The starting design is a 63-residue helical minibinder that rests its third and fourth helices against a largely helical patch of adenosine 5'-phosphosulfate reductase from Shouchella clausii. All structures and outcomes described here are computed predictions, untested by experiment.

Target sequence: MAYVFEQMEATDYEKVNTKLKNRDSLDILRWANQTYGEKLVYACSFGAEAMVLLDLLSKIQKEAHILFLDTDFHFAETYELIERVKERYPTFRINMAKPALSPEEQAERYGDELWLKNPDQCCQIRKLDVLARELEPYDAWLSGLRREQSPTRANTEFVNQDKRFKKVKVCPLIHWTEEEIWMYIKLHQLPYNELHDQHYPSIGCTYCTKAVMPGEDARSGRWAGTGKTECGLHAPTKGDS

Starting binder sequence: SEYEKRKKKFRKLMKKYFKKYGLSELLKGLSEKQLDRLVDLFEKAFIKKSPDHFVKFASKYLR

Folding the sequences together gives this model.
Amino acid sequence: MAYVFEQMEATDYEKVNTKLKNRDSLDILRWANQTYGEKLVYACSFGAEAMVLLDLLSKIQKEAHILFLDTDFHFAETYELIERVKERYPTFRINMAKPALSPEEQAERYGDELWLKNPDQCCQIRKLDVLARELEPYDAWLSGLRREQSPTRANTEFVNQDKRFKKVKVCPLIHWTEEEIWMYIKLHQLPYNELHDQHYPSIGCTYCTKAVMPGEDARSGRWAGTGKTECGLHAPTKGDS
Amino acid sequence: SEYEKRKKKFRKLMKKYFKKYGLSELLKGLSEKQLDRLVDLFEKAFIKKSPDHFVKFASKYLR
Repeated sequence: MAYVFEQMEATDYEKVNTKLKNRDSLDILRWANQTYGEKLVYACSFGAEAMVLLDLLSKIQKEAHILFLDTDFHFAETYELIERVKERYPTFRINMAKPALSPEEQAERYGDELWLKNPDQCCQIRKLDVLARELEPYDAWLSGLRREQSPTRANTEFVNQDKRFKKVKVCPLIHWTEEEIWMYIKLHQLPYNELHDQHYPSIGCTYCTKAVMPGEDARSGRWAGTGKTECGLHAPTKGDS
Repeated sequence: SEYEKRKKKFRKLMKKYFKKYGLSELLKGLSEKQLDRLVDLFEKAFIKKSPDHFVKFASKYLR
């Protein structure tokens, strides 16, 4: 059986996840790399958990395809981190994928400050449309998603049917805690975004990310004041507009 | 110094925990700097009353 979205039913995902149950993240990555080969891409956010997944992936496939959604709105610290990643992992094939519209073109067509006035549309243009375009040549994509990150991620498995992009989504870190993420980073001295040391537990675009106060939920710094809780990349099909 | 004495104590304790799970070989390949980092992380886990979890996690991902 080909492990592609068009040929897999719900029971096929159940069988694969049963086989992978209780395996560690390296085992999941070995399975994905063997199964998909050149048809596998990692859609990398370059957040803390992303650095762990990059390092684990480097032990399995040194020439892995890495995709970054380069919205033009990322922090300078994020771009600086990506350069350090290129130095540490020089054989990764990193694609800095840009939206079809420049920030200026977006403002002309949809108005200034779209991230504030209609954040869902901003994410659609600068993230979702870009990911859909860039995933076309691949059968599966890796994500650093963890169940602990939010209630909407609590039921995510290792291998998932991604109806939004019509691909297989593989989440090797799904069971990792925040503590384990940072333990791995420290053990291996991984590069990471310096904003994490300044109370930024979740980092996205500059306009939609702020520092989080001690004791607050880690996601509360994302799209603060808008009602939006995620960009839609990982939502099962609800809540996107 | 008191810092060095404390670190020496935790290094010994960490080695006992790794030995308890048959994982002493993982420590033999580590440089002194790597071992010091591992001891610092072990100390944090021990204070949080989770040293067994730490050793099991490290056994999977240390190398």

From the binder's fourth helix, Tyr61 lies against target Leu56, Trp176 and Tyr184. Its side chain hydrogen-bonds to the backbone of target Ser25, and its own backbone to target His188. Binder Phe57 covers target Trp176, Glu180 and Met183, binder Phe54 meets the same methionine, and binder His53 hydrogen-bonds to the same glutamate.

From the third helix, Arg37 hydrogen-bonds to target Gln189, and Leu41 leans on target Lys186 and Leu187. In the binder's tail, Leu62 also meets that leucine, while Arg63 makes a backbone hydrogen bond to target Lys59 and sits near the like charge of target Arg30. Each trial makes one or more replacements in the incumbent, the best binder so far.

## Trial 1: Position 60

Lys60→Pro, in the fourth helix, is computed to be unfavorable. The lysine only grazes target Asp24, whereas proline packs against it. Elsewhere, the binder's third helix gains contacts with target Met183 and Leu187, but binder Leu41 leaves target Lys186 and binder Arg63 loses its hydrogen bond to target Lys59. Proline restricts the backbone and lacks an amide hydrogen, so it may alter how the helix end sits. The starting design remains the incumbent.

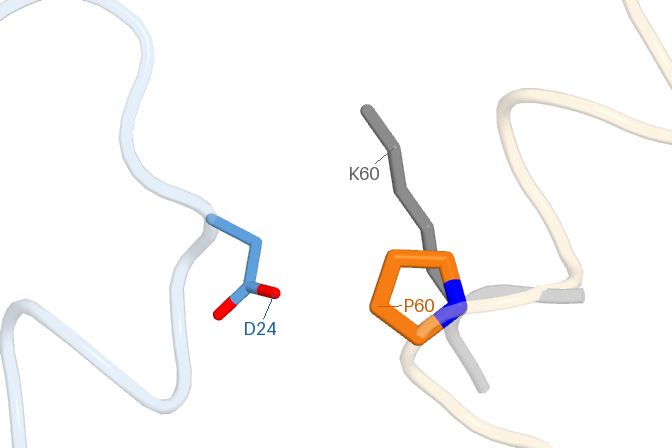
Lys60→Pro beside target Asp24, with the old side chain in gray, the new one in orange and the target residue in blue. Each close-up shows one of several predicted models, with close polar atoms joined by dashes; the discussion ignores those that don't recur across predictions.

## Trial 2: Position 58

With Ala58→Val, computed binding goes up. Neither residue makes a lasting contact with the target, so the contacts do not explain the gain. The larger side chain may improve packing within the binder and help position the fourth helix. Val58 is carried forward.

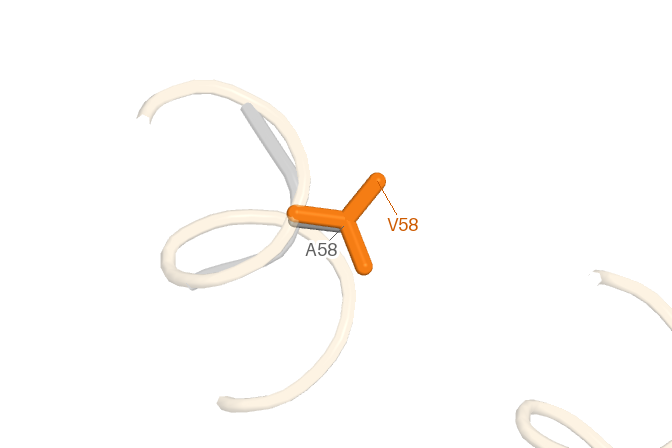
Ala58→Val, with no target residue near enough to be drawn.

## Trial 3: Position 60 beside Val58

Lys60→Pro, now made with Val58 present, leaves computed binding about the same. Proline again settles against target Asp24. Binder Lys48 gains a salt bridge to target Glu179 and the third helix gains some packing, while binder Leu41, His53 and Leu62 lose packing on target Lys186, Glu180 and Leu187, respectively. Proline seems to trade contacts in both backgrounds, with a balance that depends on its surroundings. Lys60 stays.

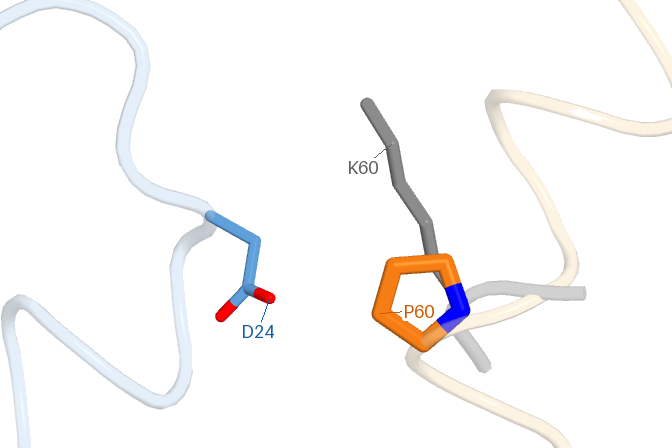
Lys60→Pro, shown with target Asp24.

## Trial 4: Position 61

Tyr61→Leu is strongly disfavored by the calculation, and the binder can no longer be placed reliably on the target. The tyrosine spans target Leu56, Trp176 and Tyr184 while hydrogen-bonding to the backbone of target Ser25. Leucine has neither the ring nor the hydroxyl, which suggests that hydrophobicity alone is not enough here. The incumbent keeps Tyr61.

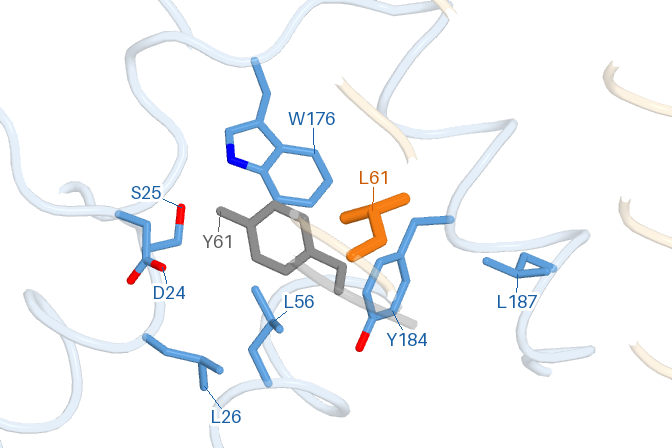
Tyr61→Leu among target residues including Ser25, Leu56, Trp176 and Tyr184.

## Trial 5: Position 57

Computed binding goes down sharply with Phe57→Tyr. The phenylalanine fits against target Trp176, Glu180, Met183 and Tyr184, but the variant has no dependable bound structure. Since tyrosine adds only a hydroxyl, the site probably lacks either the room for that group or a suitably placed hydrogen-bond partner. Phe57 is retained.

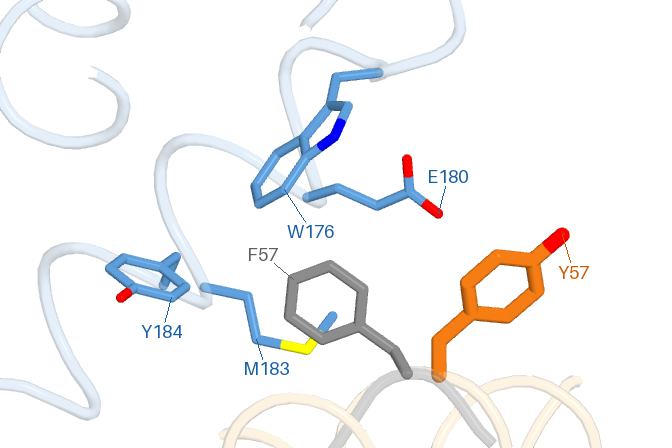
Phe57→Tyr with target Trp176, Glu180, Met183 and Tyr184.

## Trial 6: Positions 37, 41, 48 and 61

Arg37→Glu/Leu41→Glu/Lys48→His/Tyr61→Val is computed to be highly unfavorable, and the binding arrangement becomes uncertain. The set removes the arginine that bonds to target Gln189, puts a charge where leucine meets target Lys186 and Leu187, alters a lysine near target Glu179, and takes away the tyrosine ring. Losing Tyr61 might suffice, judging from trial 4, but the effects cannot be separated. None of the replacements is kept.

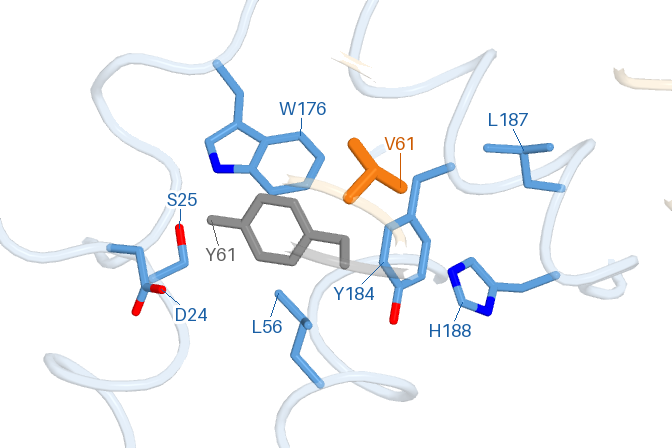
Tyr61→Val with nearby target residues, including Ser25, Leu56, Trp176, Tyr184 and His188.

## Trial 7: Positions 29, 33, 39 and 50

The calculation favors Gly29→Asp/Lys33→Glu/Val39→Thr/Ser50→Lys. In the loop before the binder's fourth helix, Ser50 scarcely reaches target Glu179, whereas the longer, positively charged lysine forms a salt bridge with it. Binder Glu33 brushes target Gln189, and positions 29 and 39 make no stable target contact before or after. The salt bridge is a plausible contributor, although this trial does not isolate it. All four replacements enter the incumbent.

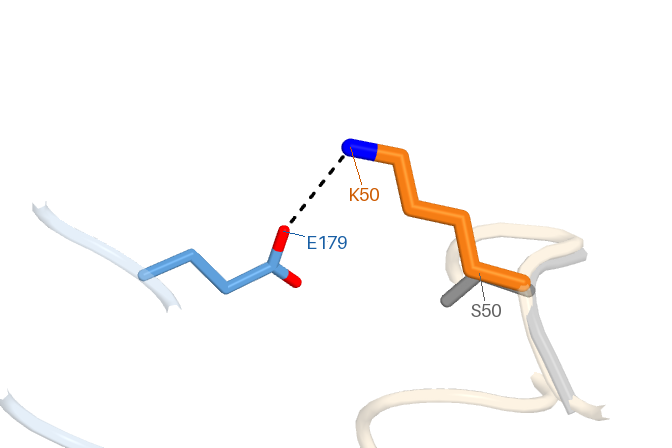
Ser50→Lys beside target Glu179.

## Trial 8: Position 10

Phe10→Tyr is computed to be slightly favorable. The position lies in the binder's first helix, and neither ring engages the target steadily. The contacts offer no reason for this small gain, which may arise within the binder's own fold. Tyr10 is carried forward.

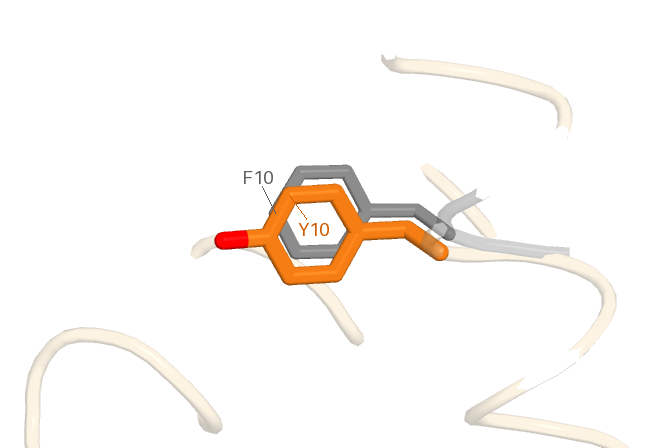
Phe10→Tyr, with no target residue close enough to show.

## Trial 9: Positions 21, 34, 36 and 49

Computed binding is essentially unchanged by Tyr21→His/Gln34→Glu/Asp36→Arg/Lys49→Gly. None of these binder positions holds a target contact in either design, which may be why the changes in charge are tolerated together. Binder Arg37 gains a hydrogen bond to the backbone of target Leu187, without evident net benefit. The incumbent stands.

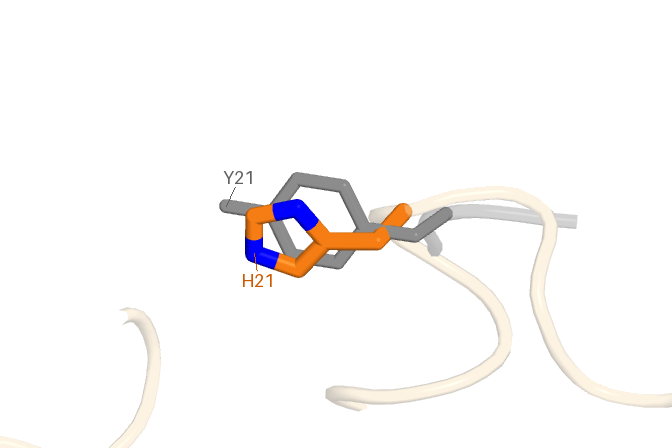
Tyr21→His, too far from the target for any of its residues to appear.

## Trial 10: Position 53

His53→Glu sends computed binding down steeply. The histidine, in the fourth helix, both packs against and hydrogen-bonds to target Glu180. With glutamate in its place, no trustworthy docked arrangement emerges. A likely cause is that a hydrogen-bond donor gives way to a negative charge, facing a target surface where Glu179 and Glu180 are already acidic. His53 remains.

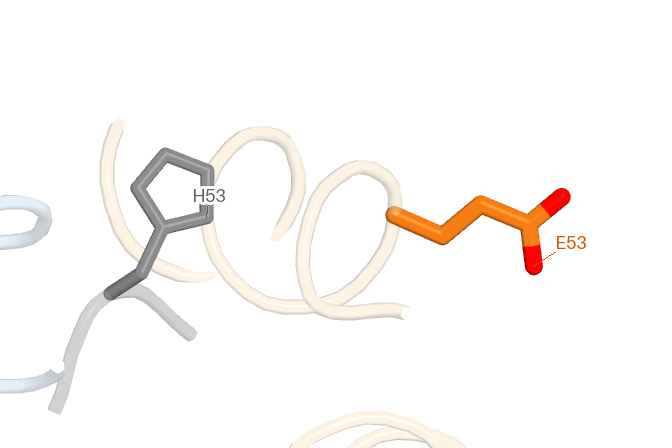
His53→Glu, with the old binder laid onto the new pose and no target residue close enough to be drawn.

## Trial 11: Position 13

Leu13→Ile is computed to be about neutral. Neither isomer maintains contact with the target from this site in the first helix. Elsewhere, binder Arg37 gains a hydrogen bond to the backbone of target Leu187, while binder Lys48 loses the salt bridge to target Glu179 that it makes in the incumbent. These shifts may offset each other. Leu13 is kept.

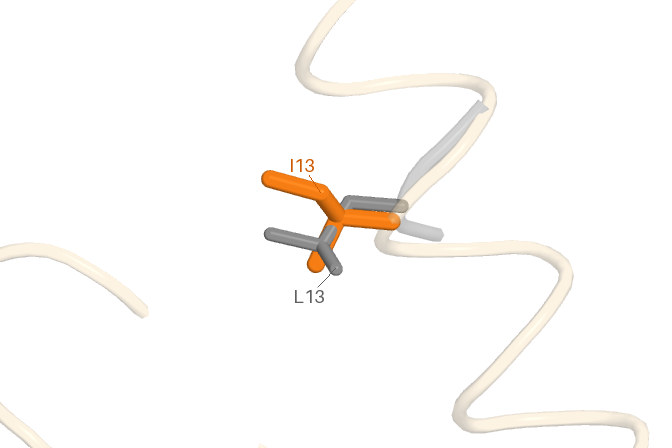
Leu13→Ile, with no target residue within drawing range.

## Trial 12: Positions 37, 38, 61 and 63

Arg37→Asn/Leu38→Tyr/Tyr61→Ile/Arg63→Gln is heavily disfavored by the calculation, which leaves the binder's placement unresolved. In the incumbent, Arg37 bonds to target Gln189, Leu38 skims target Leu187, and the backbone of Arg63 bonds to target Lys59. Binder Tyr61 nestles among target Leu26, Leu56, Trp176 and Tyr184, a fit that isoleucine is unlikely to reproduce, though the other replacements may share the blame. The set is discarded.

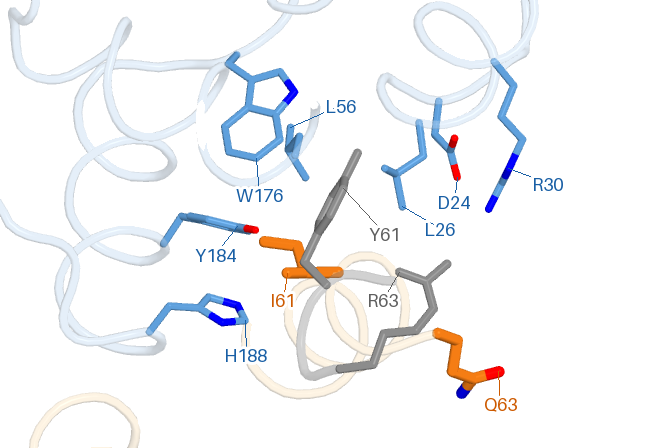
Tyr61→Ile/Arg63→Gln with target residues including Leu26, Arg30, Leu56, Trp176 and Tyr184.

## Trial 13: Position 37

With Arg37→Val, computed binding goes down. Arginine lies along target Gln189 and hydrogen-bonds to it, whereas valine makes only glancing contact with target Lys186 and Gln189. This part of the interface appears to reward reach and a polar tip, both of which valine lacks. Arg37 stays.

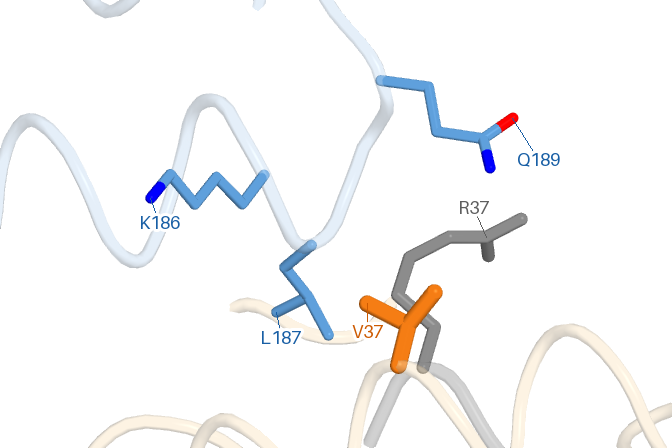
Arg37→Val near target Lys186, Leu187 and Gln189.

## Trial 14: Position 62

The calculation is largely indifferent to Leu62→Val. Leucine in the binder's tail rests on target Leu187, while the shorter valine just reaches that residue and target His188. Loosening this packing has little apparent cost, suggesting that it is a minor part of the interface. The incumbent retains Leu62.

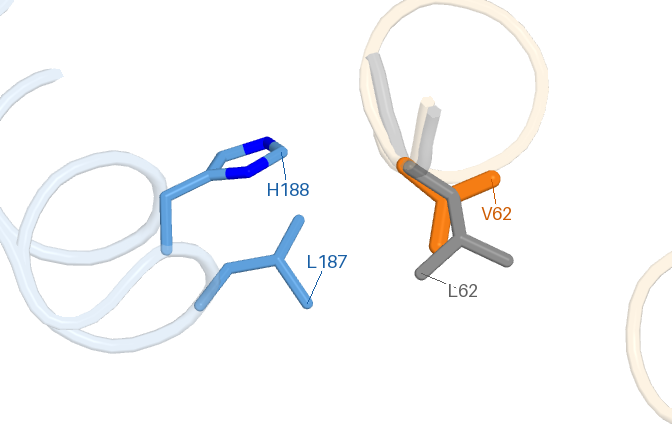
Leu62→Val beside target Leu187 and His188.

## Trial 15: Positions 33, 37, 50 and 61

Glu33→Tyr/Arg37→Trp/Lys50→Tyr/Tyr61→Ile is computed to be very unfavorable, and yields no convincing model of the complex. Binder Glu33 has no steady target partner in the incumbent, but the other replacements remove the side chains that bond to target Gln189, pair with target Glu179 and fill the site by target Trp176 and Tyr184. Aromatic rings added elsewhere do not make up for these combined losses, whose separate costs are unknown here. The incumbent is unchanged.

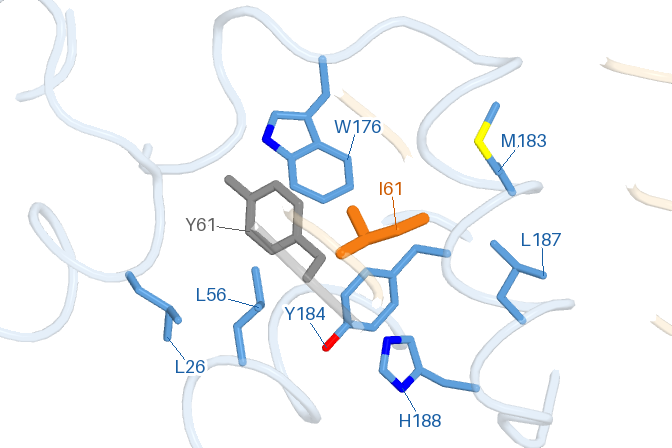
Tyr61→Ile among target residues including Leu26, Leu56, Trp176, Met183 and Tyr184.

## Trial 16: Position 50

Lys50→Ser, which restores the starting residue, is slightly disfavored by the calculation. The salt bridge to target Glu179 shrinks to a faint contact. Binder Lys48 also loses its bridge to that glutamate, and binder Tyr61 its hydrogen bond to target Ser25, although binder Arg37 gains one to the backbone of target Leu187. This reversal supports a modest role for Lys50, without showing that it accounts for the whole gain in trial 7. The lysine is kept.

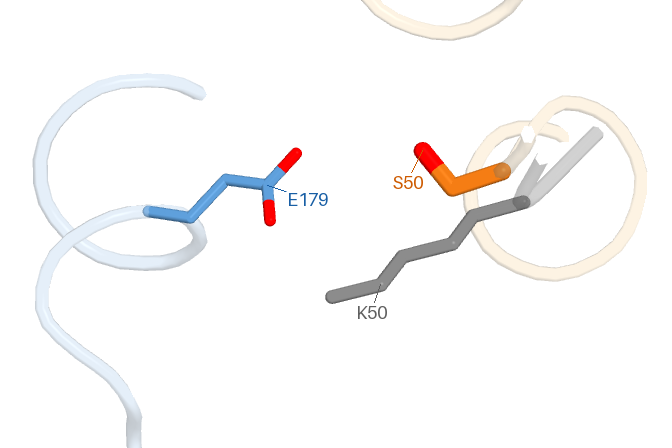
Lys50→Ser next to target Glu179.

## The final design and what the target wants

The best design overall is the incumbent from trial 8, carrying Phe10→Tyr/Gly29→Asp/Lys33→Glu/Val39→Thr/Ser50→Lys/Ala58→Val. Its computed binding is far better than that of the starting design, and its interface is predicted with moderate confidence.

Final binder sequence: SEYEKRKKKYRKLMKKYFKKYGLSELLKDLSEEQLDRLTDLFEKAFIKKKPDHFVKFVSKYLR

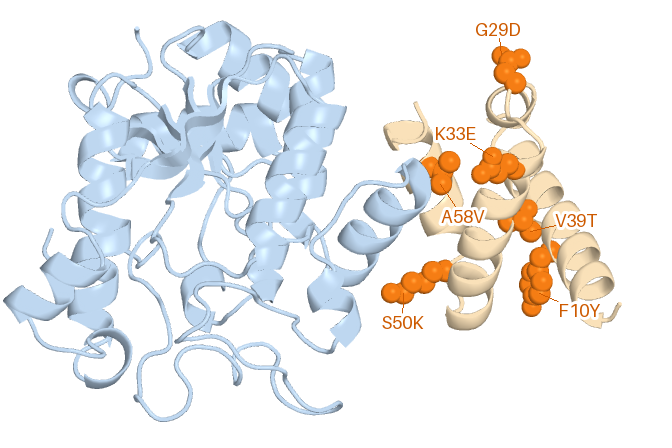
The whole final complex, with the target in pale blue, the binder in pale orange and the side chains that differ from the start as orange spheres.

The predictions favor an interface built on the binder's fourth helix. Position 61 calls for tyrosine, with its ring among target Leu26, Leu56, Trp176 and Tyr184 and its hydroxyl at the backbone of target Ser25. Position 57 suits the plain ring of phenylalanine, and position 53 a hydrogen-bond donor such as histidine opposite target Glu180. Binder Phe54 and Leu41 extend the nonpolar contact over target Met183 and Leu187, though neither is tested alone.

Around this core, the predictions favor long, positively charged binder side chains: Arg37 for target Gln189 and, more modestly, Lys50, which joins binder Lys48 at target Glu179. Binder Val58 and, slightly, Tyr10 are favored without steady target contact, while position 62 accepts either leucine or valine. The changes to avoid, according to the calculations, are an aliphatic residue at binder position 61, an added hydroxyl at 57, a negative charge at 53 and a short nonpolar side chain at 37.